Our starting design was a 63-residue minibinder that laid two helices against its target, a toxin from Bacteroidales. Everything said here about binding, structures and outcomes alike, came from computation rather than measurement.

The target's sequence was: MKTKQEVEQFLNQFNIKFDVWGIFYLNRDKNNEALKALGITAKARDEIVRQLKSDDYVETLQADFFNEMWVFGRDVDGSELYIKIALGQPNSNTICISFHVAEHPIKYVYK

The binder began as: SEEELRRDLEQAAADGREYVRREVRNLAAEGSAGVSDEERERLEERAEAEMLSYVLADERHRR

Structure prediction before any mutation:
Amino acid sequence: MKTKQEVEQFLNQFNIKFDVWGIFYLNRDKNNEALKALGITAKARDEIVRQLKSDDYVETLQADFFNEMWVFGRDVDGSELYIKIALGQPNSNTICISFHVAEHPIKYVYK
Amino acid sequence: SEEELRRDLEQAAADGREYVRREVRNLAAEGSAGVSDEERERLEERAEAEMLSYVLADERHRR
Repeated sequence: MKTKQEVEQFLNQFNIKFDVWGIFYLNRDKNNEALKALGITAKARDEIVRQLKSDDYVETLQADFFNEMWVFGRDVDGSELYIKIALGQPNSNTICISFHVAEHPIKYVYK
Repeated sequence: SEEELRRDLEQAAADGREYVRREVRNLAAEGSAGVSDEERERLEERAEAEMLSYVLADERHRR
């Protein structure tokens, strides 16, 4: 369980790394299909990720031996998005593991 | 689906290799010395494992 302050600290670290190194989106079918389904560009996707706030937080998931995965939701133009990100390797891109329309209603912790 | 998971895992391995290509490019732009073939292989193995771990963790959570 992450506090709101821990989420804010994570997002600050994530966005600093994003600004310096960029972001790497995993090439998964759902992720690749999301841009077409939403009618948005890759640049708009980047901006949506950069605008995540602690109020959007859902949960933190453990990936064995590696960075934690941080899950967020956000309503964008009437579509509720499911977004999952991680810090990535030192001196390397941040990572987006999931970016797609939520398959189920999202339960937020701090909204 | 089982086919979707297999594709995700294949893509995760490829993603790990691409992630390292970007990492090496970033280090070069920062002015860092080049990366040996041996170090590149190590970075690729770690990145592949990391991307696979994310896909497998997602499968465990199923949502």

The binder's first helix ran past the target's Trp21, Phe24 and Asn27. Its second lay across the target's Phe66, Met69 and Ile95, and both helices formed salt bridges to the target's Arg28.

The first mutant was p.Tyr54Val, in the second helix, where the tyrosine had rested against the target's Ala63, Met69, Ala86, Ile95 and Ile97. The valine form was predicted to grip far less tightly, so the start remained our working design. No reliable placement emerged, probably because valine was too short to cover that hydrophobic patch.

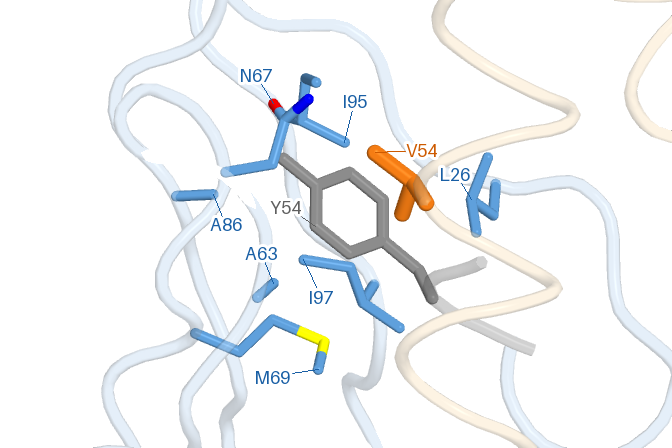
p.Tyr54Val near the target's Met69, Ile95 and Ile97, with the old side chain gray, the new one orange and target residues blue. Here and below, any dashes link polar atoms that lie close in one sampled model; the description keeps to bonds found in a majority of the models.

Next, p.Asp8Leu replaced a first-helix aspartate that had paired with the target's Arg28. When it was modeled, the complex was destabilized, and the substitution was dropped. Leucine found no lasting partner, and the binder's Asp15 lost a hydrogen bond to the target's Asn27. The salt bridge may have steadied this stretch of helix.

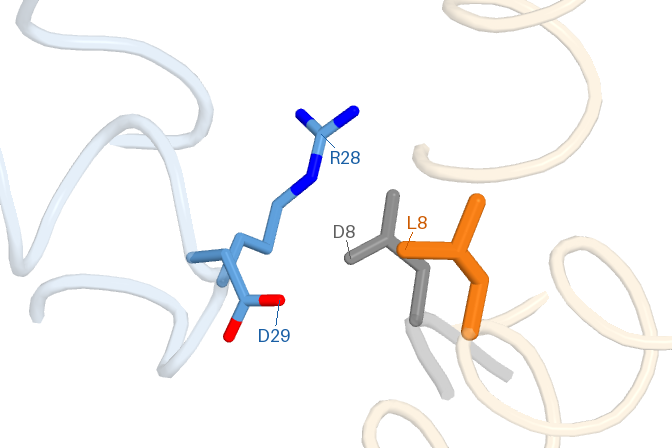
p.Asp8Leu beside the target's Arg28 and Asp29.

Then p.Asp15Arg came with p.Ala49Lys, one in each helix. The aspartate had touched the target's Phe24 and Leu26 and hydrogen-bonded to its Asn27, while the alanine had grazed its Phe66. Predicted binding went down sharply, and neither was kept. There was no convincing pose. Losing the aspartate's hydrogen bonds was a plausible cause, though the lysine could have contributed.

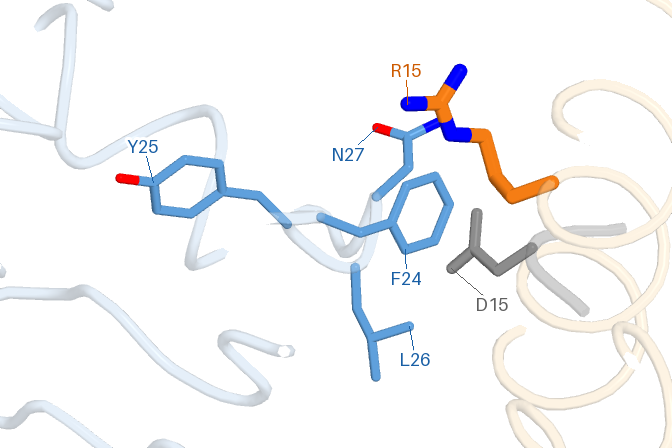
p.Asp15Arg beside the target's Phe24, Leu26 and Asn27.

With p.Ala47Gly, we came to a second-helix alanine that had no regular contact with the target. The prediction was that binding would be improved, and this became the working design. Glycine made no steady contact either, but the binder's Gln11 gained a hydrogen bond to the target's Asp29, and the binder's Tyr54 and Val55 met the target's Phe66 and Arg28, respectively. Perhaps removing a methyl group let the helices settle differently.

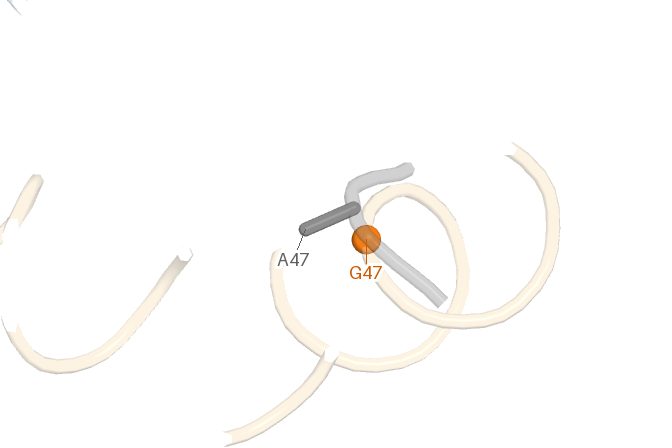
p.Ala47Gly, with no target residue near enough to show.

The next mutant combined p.Glu18Phe and p.Ala49Gly, where the old residues had leaned on the target's Phe24 and Phe66, respectively. Its computed interface was far worse than that of the working design, which stayed. The binder could not be placed with confidence, leaving no contacts to tell us which substitution mattered.

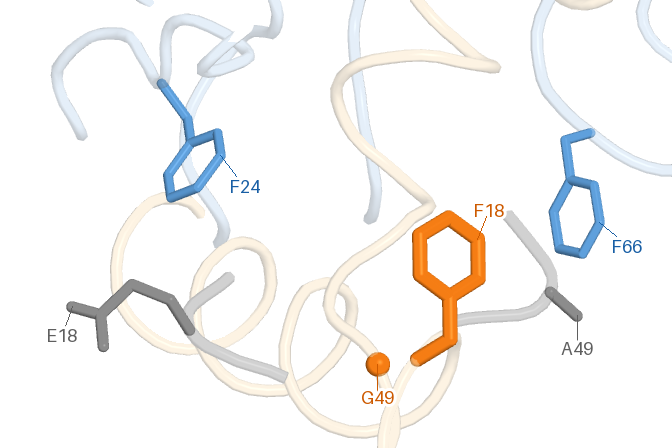
p.Glu18Phe and p.Ala49Gly laid onto the earlier pose, by the target's Phe24 and Phe66.

Then came p.Gln11Met with p.Met51Arg. The glutamine had hydrogen-bonded to the target's Asp29, and the second-helix methionine had nestled against its Leu26 and Ile95. This form was predicted to hold far less tightly and was set aside. It had no dependable pose. A charge on that greasy surface was the likelier problem, although the two were never separated.

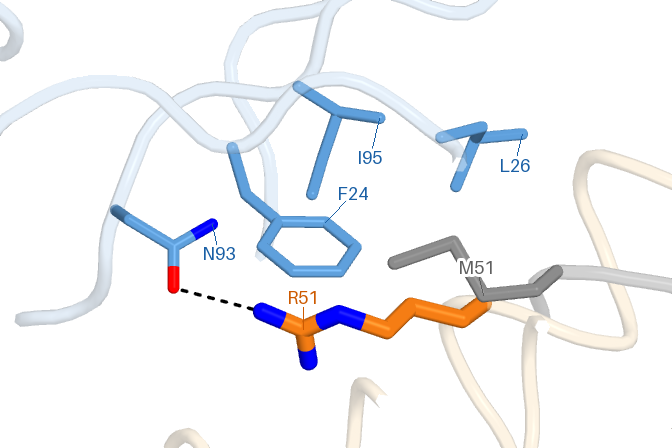
p.Met51Arg near the target's Phe24, Leu26 and Ile95.

Late in the first helix, p.Asn26Gln and p.Glu30Arg changed two residues that had both touched the target's Trp21. In the model, the complex was stabilized, and both joined the working design. The glutamine hydrogen-bonded to the target's Trp21 backbone and Asn93, while the arginine lay against the same tryptophan and bonded to the target's Val20 backbone. Longer hydrogen-bond donors apparently had the reach for this site, but the credit belonged to the pair.

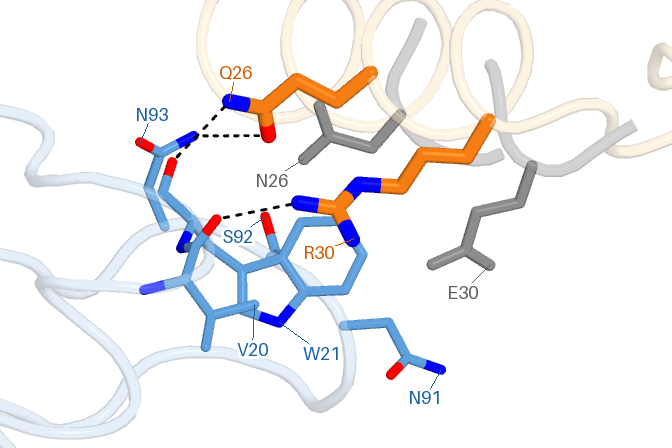
p.Asn26Gln and p.Glu30Arg around the target's Val20, Trp21 and Asn93.

At the binder's tail we had p.His61Ser with p.Arg62His. The old histidine had touched the target's Leu61, and the arginine had paired with its Glu103 while sitting near its Lys30. Predicted binding stayed roughly flat, so the working design stood. Serine only brushed the target, and the new histidine had no stable contact. Relief of charge repulsion may have offset those losses.

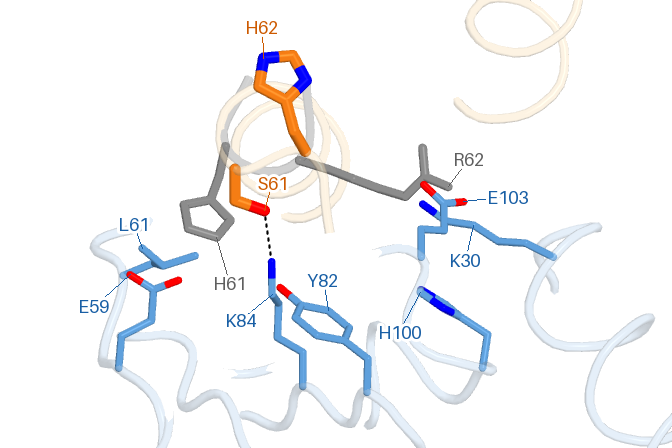
p.His61Ser and p.Arg62His near the target's Lys30, Leu61 and Glu103.

Next were p.Leu27Asn and p.Arg40Tyr. The leucine, in the first helix, had lain on the target's Trp21; the arginine, in the second, had no consistent target partner. Binding was expected to improve, and both were carried forward. Asparagine kept the tryptophan contact and added a hydrogen bond to the target's Asn91 backbone, while tyrosine stayed off the interface. That bond was a possible explanation, though an indirect effect of the tyrosine could not be excluded.

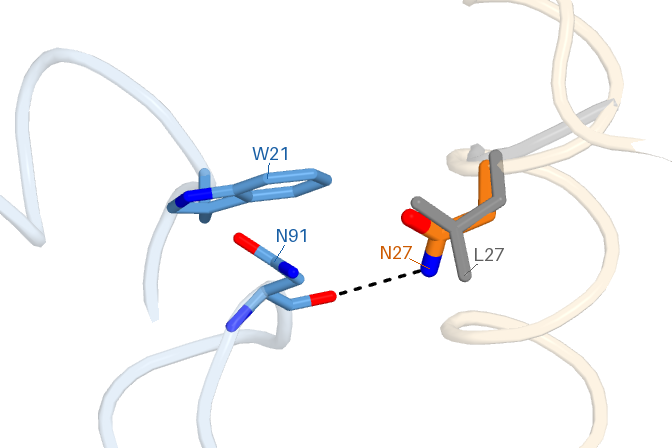
p.Leu27Asn beside the target's Trp21 and Asn91.

In the second helix, p.Arg46Leu accompanied p.Ala57Glu. The arginine had rested on the target's Gln89, and the alanine had skimmed its Gln62, Ala63 and Met69. The modeled interface came out worse than the working design's, and both were discarded. Leucine scarcely reached the target's Phe66, glutamate pressed on its Met69, and the binder's Ser53 lost its hydrogen bond. Either the shorter leucine or a charge beside methionine might have been responsible.

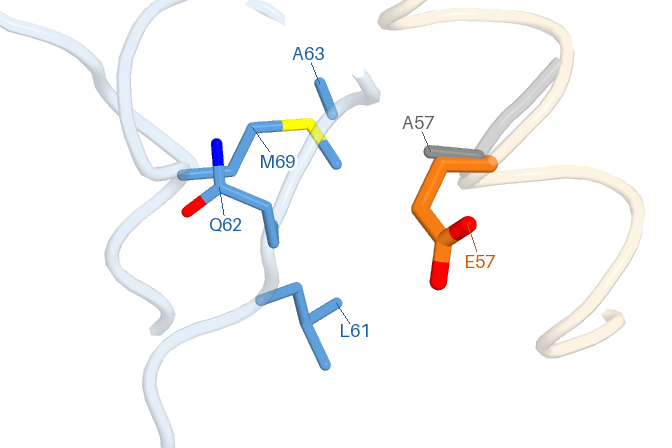
p.Ala57Glu near the target's Gln62, Ala63 and Met69.

Back in the first helix, p.Glu18Ile altered only the glutamate lying against the target's Phe24. The isoleucine form was predicted to grip much more weakly and was not adopted. No trustworthy pose emerged. You might expect a hydrophobic residue to suit an aromatic neighbor, and the contacts did not explain the loss.

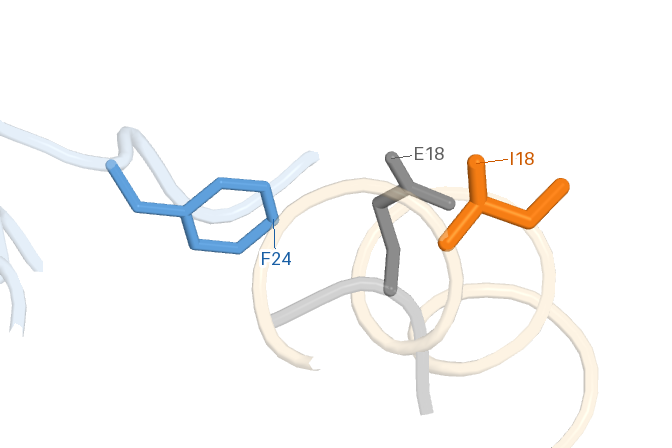
p.Glu18Ile beside the target's Phe24.

Then p.Tyr54Asn arrived with p.Arg63Thr. The tyrosine had covered its hydrophobic patch, and the terminal arginine had paired with the target's Glu59 and touched its Tyr82. When these were modeled, the complex was greatly destabilized, and the working design stayed. Threonine gained hydrogen bonds to the target's Lys30 and His100, but asparagine reached only its Met69 and Ile97. As with valine earlier, losing the large ring seemed the likely cause.

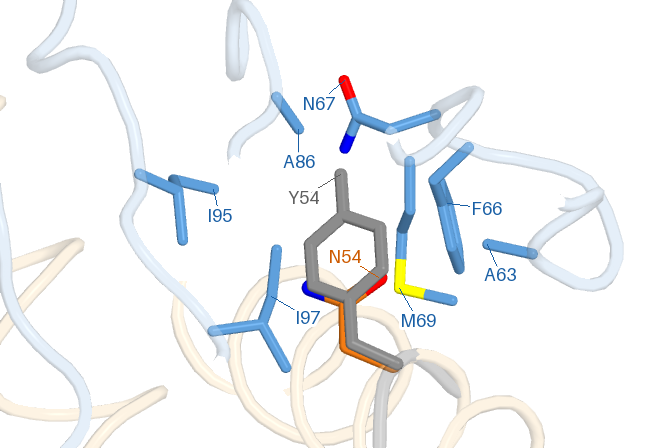
p.Tyr54Asn among the target's Phe66, Met69, Ile95 and Ile97.

Next door, p.Ser53Val replaced a serine that had hydrogen-bonded to the target's Asp64 backbone and touched its Phe66. Computed binding held about level, and serine was retained. Valine sat against the target's Ala63 and Phe66, so added nonpolar contact may have paid for the missing hydrogen bond.

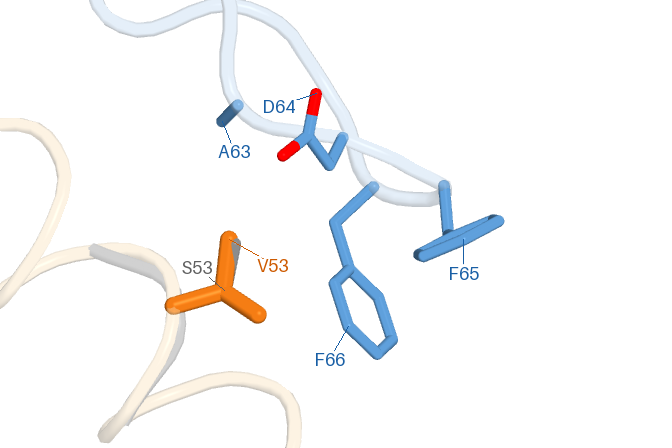
p.Ser53Val near the target's Ala63, Asp64 and Phe66.

A helical turn away, p.Glu50Met changed a glutamate that had lain against the target's Phe66 and hydrogen-bonded to its Gln89. The prediction left binding essentially untouched, and the working design was unchanged. Methionine kept both neighbors and reached the target's Ile95 but gave up the hydrogen bond, apparently another even trade.

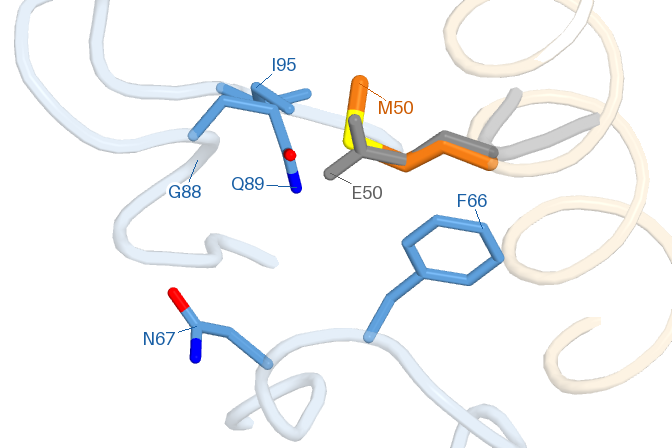
p.Glu50Met near the target's Phe66, Gln89 and Ile95.

With p.Glu18Val, we returned to the glutamate on the target's Phe24. The predicted interface was far poorer than the working design's, so glutamate stayed. The pose was again uncertain. Every mutant with a hydrophobic residue here had fared alike, suggesting that charge or polarity mattered in a way the contacts did not reveal.

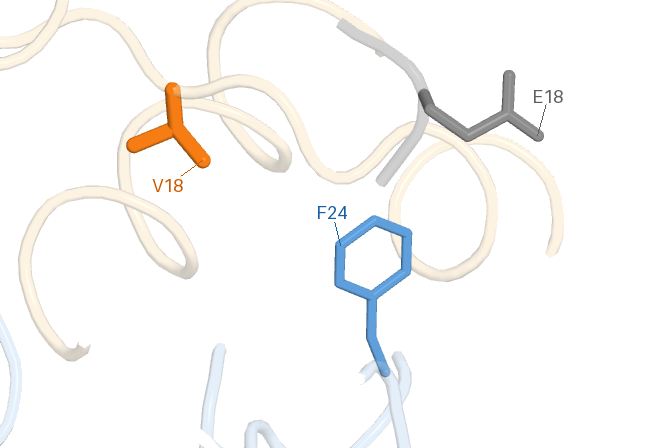
p.Glu18Val laid onto the earlier pose, beside the target's Phe24.

Also in the first helix, p.Arg7Lys came with p.Tyr19Arg. The old arginine had paired with the target's Asp29; the tyrosine had touched its Phe24 and Ile95 and hydrogen-bonded to its Gln89, Ser92 and Asn93. This form was predicted to grip far less tightly and was left behind. Lysine preserved the salt bridge, but the new arginine lost the target's Ile95 and the bonds to its Gln89 and Asn93 backbones. The binder's Gln26 also let go. Losing the tyrosine probably did most of the damage.

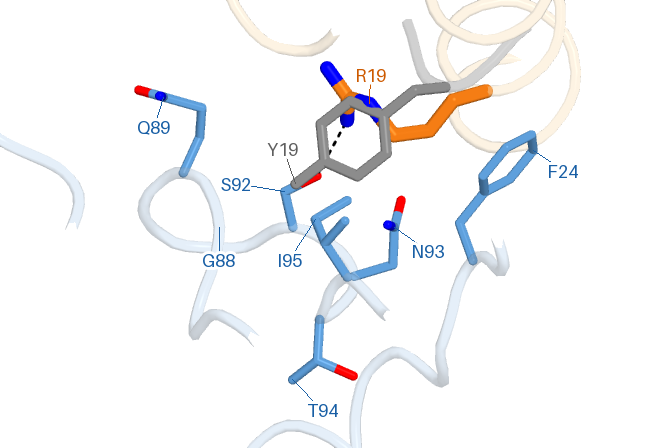
p.Tyr19Arg among the target's Phe24, Gln89, Ser92, Asn93 and Ile95.

So the best design carried p.Asn26Gln, p.Leu27Asn, p.Glu30Arg, p.Arg40Tyr and p.Ala47Gly. Its interface was confidently modeled, and its predicted binding was far better than at the start.

Its sequence was: SEEELRRDLEQAAADGREYVRREVRQNAARGSAGVSDEEYERLEERGEAEMLSYVLADERHRR

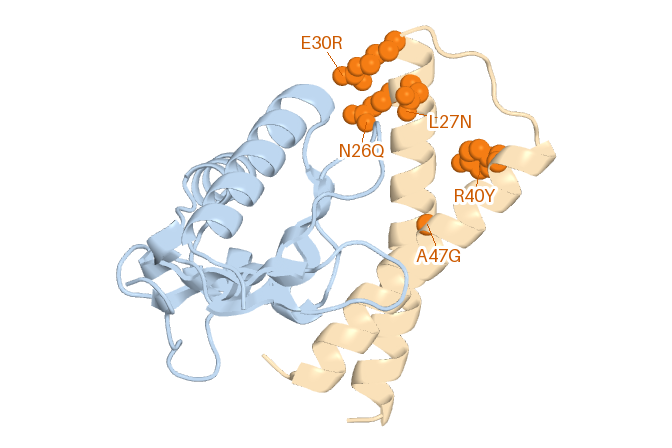
The whole final complex, with the target pale blue, the binder pale orange and side chains that differ from the start as orange spheres.

What, then, did this target want? The predictions favored large aromatic anchors at the binder's Tyr19 and Tyr54, with nonpolar Met51 alongside, all gathered around the target's Ile95. They favored acidic residues at the binder's Asp8 and Glu18, and probably Asp15. Around the target's Trp21, they favored side chains able to hydrogen-bond to backbone, as the binder's Gln26, Asn27 and Arg30 did. Glycine was preferred to alanine at binder position 47, while positions 50, 53, 61 and 62 tolerated the changes tried.

They argued against shrinking the binder's Tyr54 or making its positions 8 and 18 hydrophobic. Less certainly, because these substitutions came in pairs, they also argued against arginine at binder positions 15, 19 and 51, and against combining leucine at 46 with glutamate at 57.